# Tuning an antibody against a bacterial synthase

The target is a bacterial isopropylmalate/homocitrate/citramalate synthase, possibly a single domain of it. The site spans helices, strands and loops, mixing aromatic and aliphatic side chains with charged ones.

Target sequence: MKGVEIVKAYYNSFNQKDWQGMLDLLDENIRHESNQGDVRVGKEKFTAFLQKMDESYEETLTDMVFLAEETGTRVAVEFVVNGIYKKGEEGLPEAHGQTYVLPAGAFLEVKDGKITRVTTYYNLTLWIELVSK

Starting antibody Fv, with heavy and light variable domains: VH: EVQLVESGGGLVQPGGSLRLSCAASGFTSSSPKMHWVRQAPGKGLEWVASINSNLGITSYADSVKGRFTISADTSKNTAYLQMNSLRAEDTAVYYCARERKVLLYKGNNYIVVGIHYWGQGTLVTVSS VL: DIQMTQSPSSLSASVGDRVTITCRASQSVINYLAWYQQKPGKAPKLLIYSASSLESGVPSRFSGSRSGTDFTLTISSLQPEDFATYYCQQYLKTPLTFGQGTKVEIK

Here is the predicted structure of the unmutated complex.
């Protein structure tokens, strides 16, 4: 219950582009992961991630469903990403303002009122196809 | 600085065996996929095998399945290609190769951007 | 298996010429397509990845493009050091497959 409320606040801050609101909900040693297995640790790296995300993408999450186990320390979220591809990144197609709609999800851990892990899952190959047209 | 050095090539008779090694240095982060790519004299490039050492997942070209085995010793940063039942058509320069990955801010992910790292190659000659 | 059909097999050109090499995939590889340059006795060198992204240190006269399953490598003004063999390669899925190569020779 408490963990779900923290995770809801986190994604509401994302949708409002309230980056500081997101950071305030994170543990100092936040583990930031993806379905490809790479990990970045700490708020400094998370801040850099948010800055680069804001430069290259404009994303809003819809159809969010929040699930938690009984202790509320593990939370899962499924959602739809609605985005605009504004500025390219190395290895991706060129950006020219393409819009995309992409299903995605995340698994989070919450301890002592702070998010200690965010692992984001999405189909990168599908996203590349969507923005390649 | 990333370096790949192959060894173990040489002359072997048909039906023989040979083990190639690929010593890697400068790989302090996990780069789980290693490839062997071969090139017969005067011919094009042919992918032979891959290993994801973190997951223990291997894959092989049809031309070598059942005869070649790719493996890795992560404590030594070394990949191996055990080649059994060698044929004249296996005569080639064998390259050890590794993908480069690039960090993506899209969802805090990465993407493989082709095979950037190549060794110098080691020649295998299968001849009576 | 995804077959990569590369054309031409060879071409002769002069310094300064515009050179175009094509590669067709038997099914979609999206943008998971690389181009390599190889000189005799040397390992291949990555030129282009993701169909059109120029690898660091590669001269800007090289470019890549995609139209569906058709991929093109272009050298806008051929230089003496560009006489080599060029390969396309898909890396969407195993088995990883190369085109048969295009030898670019001095005229």
């Amino acid at each position: 219950m408490k963990g779900v409320e923290i995770v809801k606040a986190y994604y509401n801050s994302f949708n409002q582009k309230d980056w500081q609101g997101m950071l305030d909900l994170l543990d100092e040693n936040i583990r930031h992961e993806s379905n490809q297995g790479d990990v970045r640790v700490g708020k400094e790296k998370f801040t850099a991630f948010l800055q680069k995300m804001d430069e290259s993408y404009e994303e809003t999450l819809t159809d969010m469903v929040f699930l938690a186990e009984e202790t509320g320390t593990r939370v899962a979220v499924e959602f739809v990403v609605n985005g605009i591809y504004k500025k390219g990144e190395e290895g991706l197609p060129e950006a020219h303002g393409q819009t995309y709609v992409l299903p995605a999800g995340a698994f989070l851990e919450v301890k002592d009122g702070k998010i200690t892990r965010v692992t984001t899952y999405y189909n990168l190959t599908l996203w590349i196809e969507l923005v390649s047209k | 600085e990333v370096q790949l050095v192959e060894s173990g090539g040489g002359l072997v008779q048909p039906g023989g065996s040979l083990r190639l090694s690929c010593a890697a240095s400068g790989f302090t982060s996990s780069s789980p996929k290693m490839h062997w790519v071969r090139q017969a004299p005067g011919k094009g490039l042919e992918w032979v095998a891959s290993i994801n050492s973190n997951l223990g997942i291997t894959s092989y070209a049809d031309s070598v399945k059942g005869r070649f085995t790719i493996s890795a010793d992560t404590s030594k940063n070394t990949a191996y290609l055990q080649m059994n039942s060698l044929r004249a058509e296996d005569t080639a320069v064998y390259y050890c190769a590794r993908e480069r990955k690039v960090l993506l801010y899209k969802g805090n992910n990465y993407i493989v951007v082709g095979i950037h790292y190549w060794g110098q190659g080691t020649l295998v000659t299968v001849s009576s | 298996d995804i077959q990569m059909t590369q054309s031409p097999s060879s071409l002769s050109a002069s310094v300064g010429d515009r050179v175009t090499i094509t590669c067709r995939a038997s099914q979609s590889v999206i943008n998971y397509l690389a181009w390599y340059q190889q000189k005799p006795g040397k390992a291949p060198k990555l030129l282009i990845y993701s169909a059109s992204s120029l690898e660091s240190g590669v001269p800007s006269r090289f470019s890549g493009s995609r139209s569906g399953t058709d991929f093109t490598l272009t050298i806008s003004s051929l230089q003496p050091e560009d006489f080599a063999t060029y390969y396309c390669q898909q890396y969407l899925k195993t088995p990883l497959t190369f085109g048969q190569g295009t030898k670019v020779e001095i005229k």

All structures and binding effects here are model predictions, and experiments might show something different. Numbering runs sequentially along each chain, without an antibody numbering scheme. Antibody residues are marked heavy or light, and each mutant is compared with the parent sequence, meaning the best design so far.

## 1. What is the verdict on heavy Y105E?

Detrimental to predicted binding, so the swap is dropped. Heavy Tyr105, in CDR-H3, rests against target Phe49, Lys52 and Glu89. Glutamate keeps the Lys52 contact and a backbone hydrogen bond to Glu89, and adds a salt bridge to target Arg40. However, it loses Phe49, and other contacts along the loop slip. The new charge pair apparently cannot repay the lost aromatic packing.

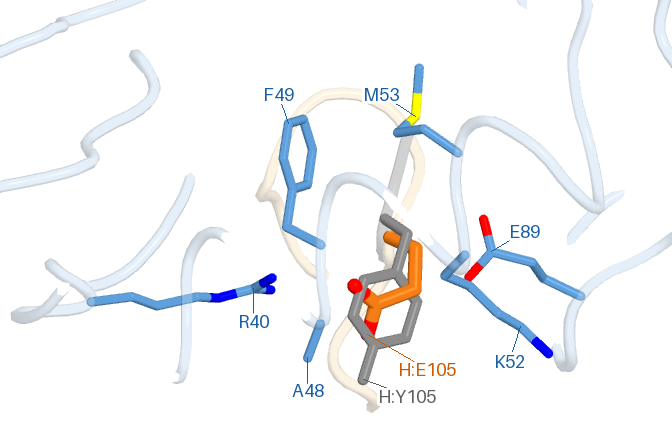
Heavy Y105E near target Arg40, Phe49, Lys52 and Glu89, with the old side chain gray, the new one orange and target residues blue. These views use one predicted model apiece and draw its polar contacts as dashes; the text goes by what most predictions agree on, which may be fewer bonds.

## 2. What does heavy L104Y do to binding?

It weakens predicted binding sharply and is discarded. Heavy Leu104, also in CDR-H3, nestles against target Glu89, Leu92 and Leu124. With tyrosine, the model finds no reliable placement for the antibody. A long, rigid ring with a hydroxyl tip may fit poorly beside the target's leucines.

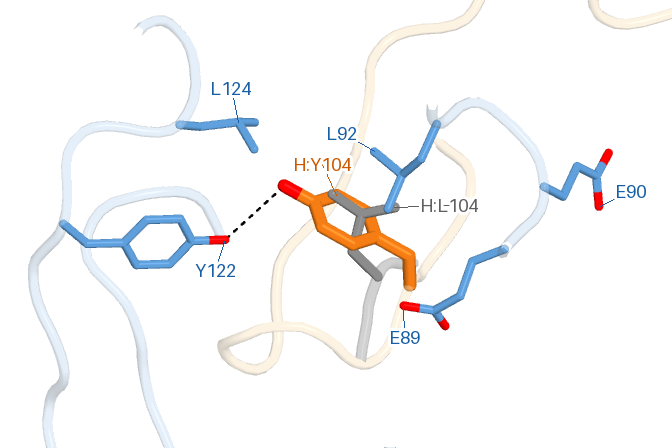
Heavy L104Y beside target Glu89, Leu92 and Leu124.

## 3. Does the heavy L103Y mutant outperform the parent sequence at binding?

Yes, it is predicted to outperform, and it becomes the parent sequence. Both leucine and tyrosine at this CDR-H3 position lie against target Arg40, while heavy Asn108 loses its hydrogen bond to that arginine. An aromatic face can interact favorably with arginine's flat, charged end, a plausible reason for the gain that the contacts alone do not establish.

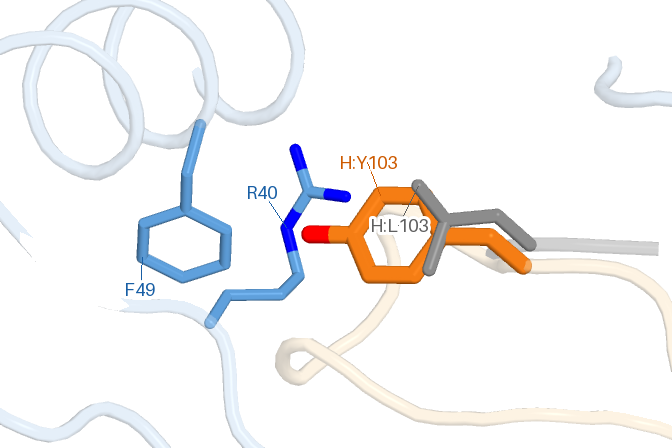
Heavy L103Y with target Arg40 and Phe49.

## 4. What is the verdict on heavy Y103W + light I30R + light L92N?

Strongly detrimental in the prediction, and none is kept. In the parent sequence, heavy Tyr103 meets target Arg40, light Ile30 in CDR-L1 meets target Ile128 and Glu129, and light Leu92 in CDR-L3 grazes target Thr125. The mutant has no dependable bound structure. Extra bulk or lost nonpolar surface could be responsible, but no swap can be singled out.

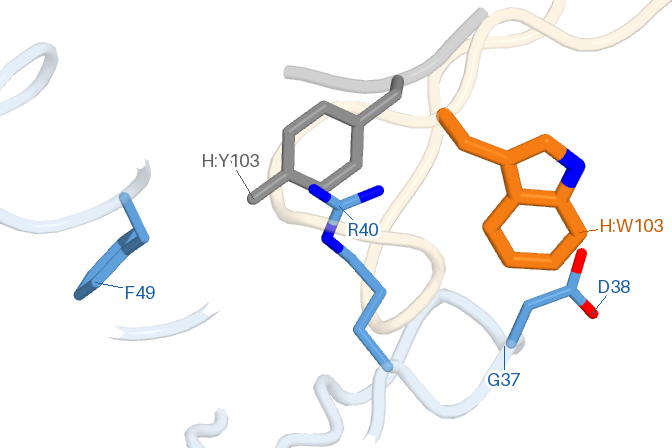
Heavy Y103W, laid onto the parent's pose, near target Asp38, Arg40 and Phe49.

## 5. What do heavy S30I + heavy Y103G + light Y49R do to binding?

They weaken predicted binding greatly and are set aside. Heavy Ser30 in CDR-H1 hydrogen-bonds to target Asp38, heavy Tyr103 covers target Arg40, and light Tyr49 in the framework hydrogen-bonds to target Glu90. The mutant's placement is uncertain. Isoleucine lacks serine's hydroxyl, glycine has no side chain, and arginine trades a ring for a flexible charge, so any of them might contribute.

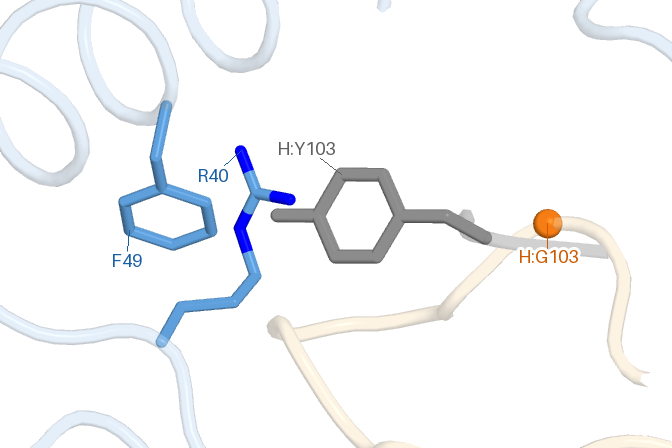
Heavy Y103G, laid onto the parent's pose, with target Arg40 and Phe49.

## 6. Does the heavy L104I mutant outperform the parent sequence at binding?

Yes, its computed binding is better, and the swap joins L103Y in the parent sequence. Isoleucine touches target Leu92 and Leu124, just as leucine does, so the contacts do not explain the gain. It has the same size and hydrophobicity but branches closer to the backbone, which may improve the fit or steady the loop.

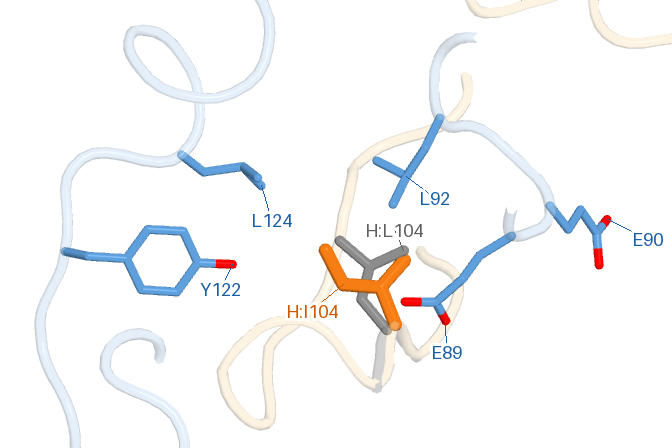
Heavy L104I next to target Leu92 and Leu124.

## 7. What is the verdict on heavy V102N + K106Y + G107V?

Highly detrimental by prediction, so the parent sequence stays. In CDR-H3, heavy Val102 only brushes target Glu90. Heavy Lys106 lies among target Tyr57, Tyr100, Tyr122 and Trp127 and forms a salt bridge with Glu59, while heavy Gly107 sits close to target Phe49, Met53, Thr120 and Tyr122. The mutant cannot be placed with confidence. Losing the lysine's charge and crowding the glycine's space are both plausible causes.

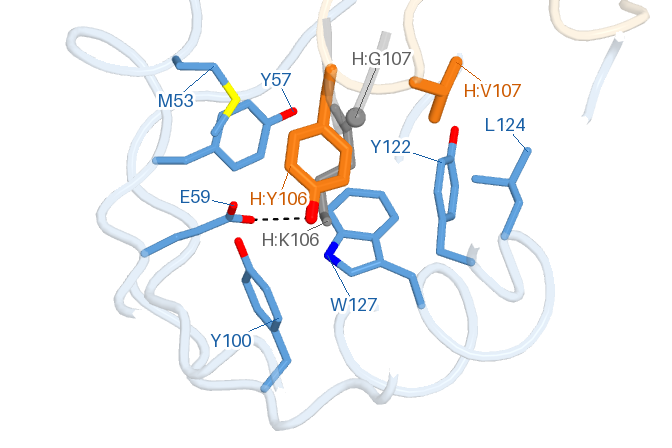
Heavy K106Y + G107V among target Met53, Tyr57, Glu59, Tyr100, Tyr122 and Trp127.

## 8. What does heavy G107A do to binding?

It weakens modelled binding and is not retained. Where glycine makes only glancing contacts, alanine forms backbone hydrogen bonds to target Ser34 and Tyr122, and light Arg66 gains a salt bridge to target Glu129. Yet heavy Ile104 loses target Leu124, heavy Lys106 loses target Tyr100, and heavy Lys101 loses its salt bridge to target Asp38. Even a methyl group seems enough to shift the loop.

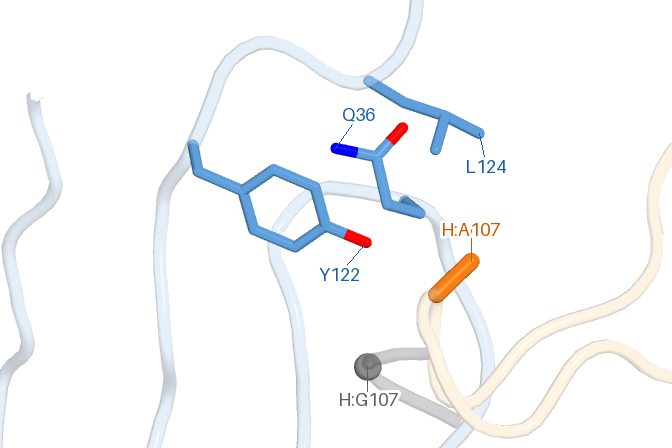
Heavy G107A, with the parent laid onto the mutant's pose, near target Gln36, Tyr122 and Leu124.

## 9. Does the heavy I104T + Y105E + K106R mutant outperform the parent sequence at binding?

No, it is predicted to underperform badly and is dropped, with no credible complex emerging. Threonine brings polarity to the position facing target Leu92 and Leu124, and glutamate removes the ring beside target Phe49. Arginine keeps the charge that pairs with target Glu59 but has a broader tip. Y105E is already unfavorable alone, so this result cannot tell us whether the other swaps are tolerated.

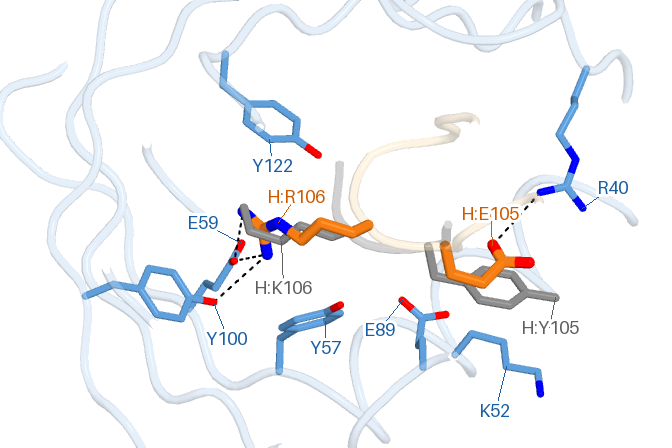
Heavy K106R + Y105E with target Arg40, Lys52, Glu59, Tyr100 and Tyr122.

## 10. What is the verdict on heavy Y103Q + N108I + N109W?

Severely detrimental in the model, and all are discarded. Heavy Asn108 hydrogen-bonds to the backbone of target His32 and Glu33, while heavy Asn109 hydrogen-bonds to target Asn35 and touches Tyr122. No trustworthy arrangement is found for the mutant. Replacing these small CDR-H3 amides with hydrophobic groups probably disrupts polar pairing, although losing the ring beside target Arg40 could also matter.

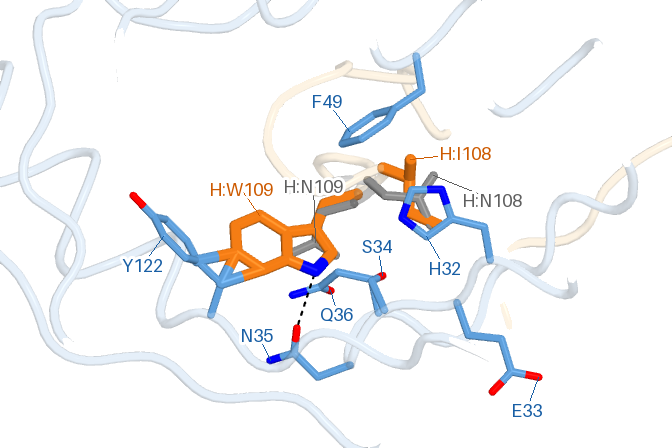
Heavy N109W + N108I near target His32, Glu33, Ser34, Asn35 and Tyr122.

## 11. What does heavy I104Y do to binding?

It weakens predicted binding drastically, so isoleucine stays. The contacts with target Leu92 and Leu124 give way to an unresolved binding mode. Tyrosine at heavy position 104 now fares poorly in two backgrounds, supporting the inference that this spot suits a compact aliphatic side chain.

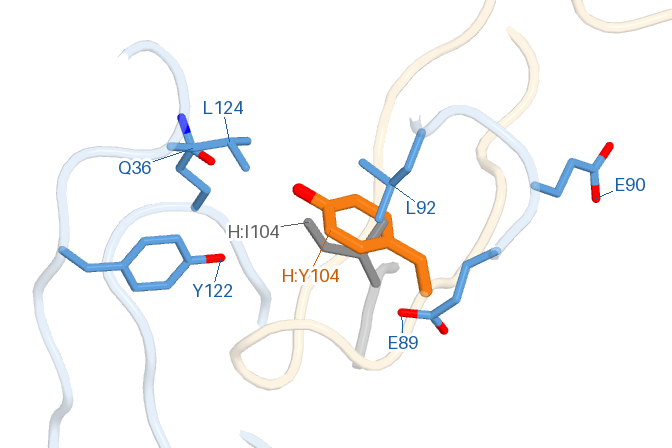
Heavy I104Y beside target Glu89, Leu92, Tyr122 and Leu124.

## 12. Does the heavy Y103K + N109R + I111Y mutant outperform the parent sequence at binding?

No, its computed binding is far poorer, and the parent sequence stands. The model cannot settle on a complex. Lysine may be repelled by target Arg40, arginine is much longer than the asparagine that bonds to target Asn35, and tyrosine enlarges the CDR-H3 residue touching target Leu124. Their separate effects are unknown.

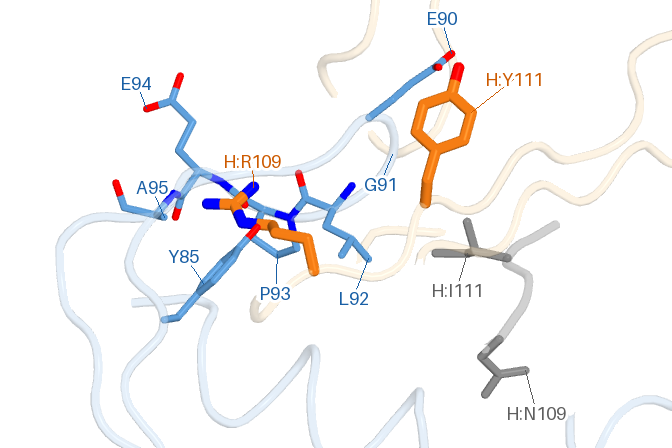
Heavy N109R + I111Y, laid onto the parent's pose, with target Glu90, Gly91, Leu92 and Pro93.

## 13. What is the verdict on heavy Y110E?

Neutral for predicted binding, and the swap is not adopted. Heavy Tyr110 in CDR-H3 contacts target Ser34 and Asp38, with a backbone hydrogen bond to Gln36. Glutamate instead touches target Gly37 and puts its negative charge near Asp38. Heavy Asn109 gains a hydrogen bond to Gly37, but the heavy Lys101 salt bridge and light Tyr32's hydrogen bond to target Thr125 disappear. The contacts do not make clear why this is tolerated.

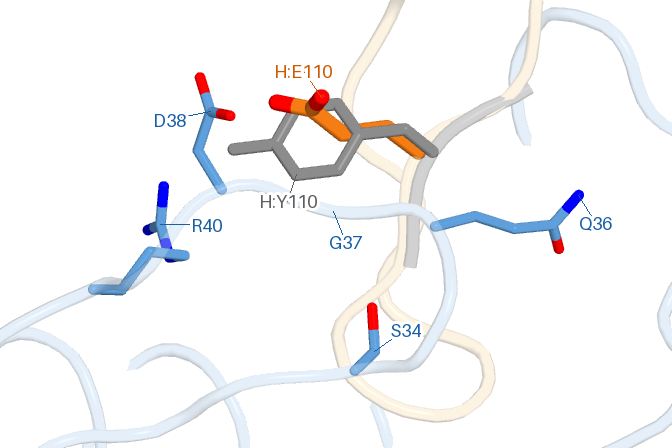
Heavy Y110E near target Ser34, Gln36, Gly37 and Asp38.

## 14. What does light Y49T do to binding?

Nothing notable: predicted binding holds steady, and tyrosine stays. Light Tyr49 hydrogen-bonds to target Glu90 and leans on Gly91, whereas the shorter threonine makes no lasting contact. Heavy Lys101 again loses its salt bridge to target Asp38. These interactions appear to contribute little.

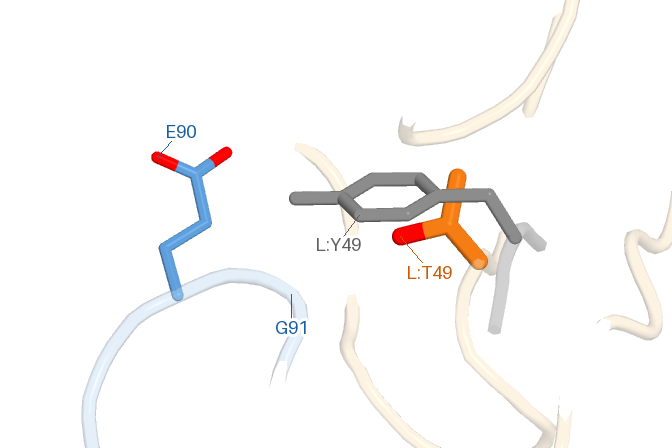
Light Y49T with target Glu90 and Gly91.

## 15. Does the heavy Y110W + heavy I111L + light I30V mutant outperform the parent sequence at binding?

Yes, it outperforms in the prediction, and all three swaps enter the parent sequence. Heavy Trp110 lies against target Gln36 and Asp38, giving up tyrosine's Ser34 contact and backbone bond. Heavy Leu111 touches target Gly91 in place of Leu124. Light Val30 keeps target Glu129 and adds Ile128, and heavy Tyr103 gains a hydrogen bond to target Arg40. These conservative changes may refine the fit, but none can be credited individually.

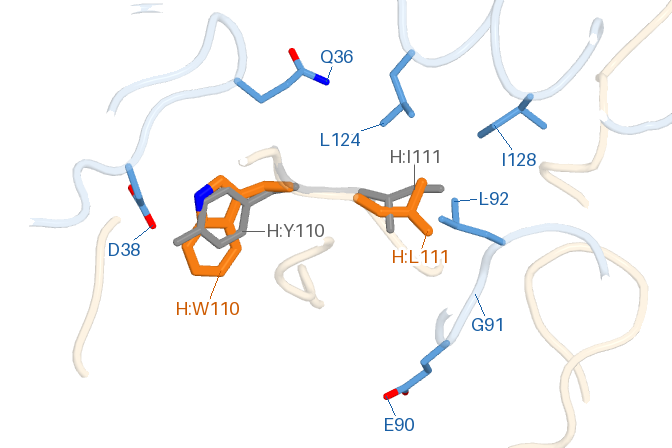
Heavy Y110W + I111L among target Gln36, Asp38, Gly91 and Leu124.

## 16. What is the verdict on light N31K?

Detrimental to modelled binding, so asparagine remains. Light Asn31 in CDR-L1 skims target Gly91, Pro93 and Ile128. Lysine presses more closely on Pro93 and Ile128, and light Tyr49 regains target Gly91. Added contact does not explain the decline, though a charge held against nonpolar residues without a salt bridge may be costly.

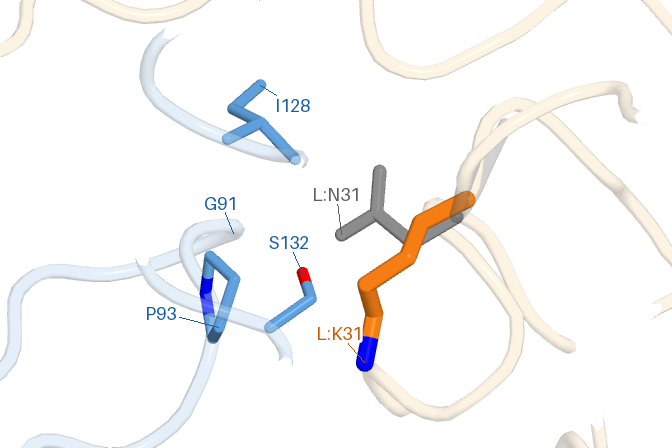
Light N31K near target Gly91, Pro93, Ile128 and Ser132.

## What this target wants from a binder

The best design carries heavy L103Y + L104I + Y110W + I111L and light I30V. Its predicted binding is far better than the starting design's, and its interface is modelled with confidence.

Final sequence: VH: EVQLVESGGGLVQPGGSLRLSCAASGFTSSSPKMHWVRQAPGKGLEWVASINSNLGITSYADSVKGRFTISADTSKNTAYLQMNSLRAEDTAVYYCARERKVYIYKGNNWLVVGIHYWGQGTLVTVSS VL: DIQMTQSPSSLSASVGDRVTITCRASQSVVNYLAWYQQKPGKAPKLLIYSASSLESGVPSRFSGSRSGTDFTLTISSLQPEDFATYYCQQYLKTPLTFGQGTKVEIK

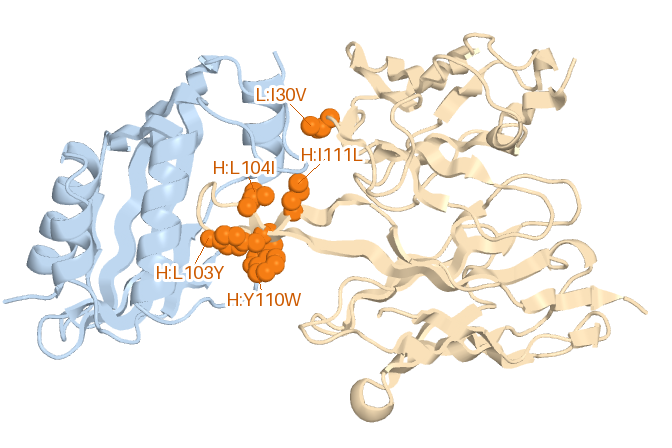
The whole final complex, with the target pale blue, the antibody pale orange and side chains that differ from the start as orange spheres.

The predictions favor an interface carried by CDR-H3. Single swaps support heavy Tyr103 against target Arg40, compact heavy Ile104 against target Leu92 and Leu124, aromatic heavy Tyr105 beside target Phe49, and glycine at heavy position 107. Heavy Lys106 pairs with target Glu59 amid aromatic rings, and the small amides of heavy Asn108 and Asn109 hydrogen-bond around target His32, Ser34 and Tyr122. These three look worth preserving, although they are changed only in combinations.

Heavy Trp110, heavy Leu111 and light Val30 are favored as a set, offering nonpolar surface to the target near Gln36, Gly91 and Ile128, respectively. Heavy position 110 and light position 49 each tolerate a very different residue.

The predictions argue against tyrosine at heavy 104, glutamate at heavy 105, even alanine at heavy 107, and lysine at light 31. Here, a close-fitting loop appears to matter more than an added salt bridge.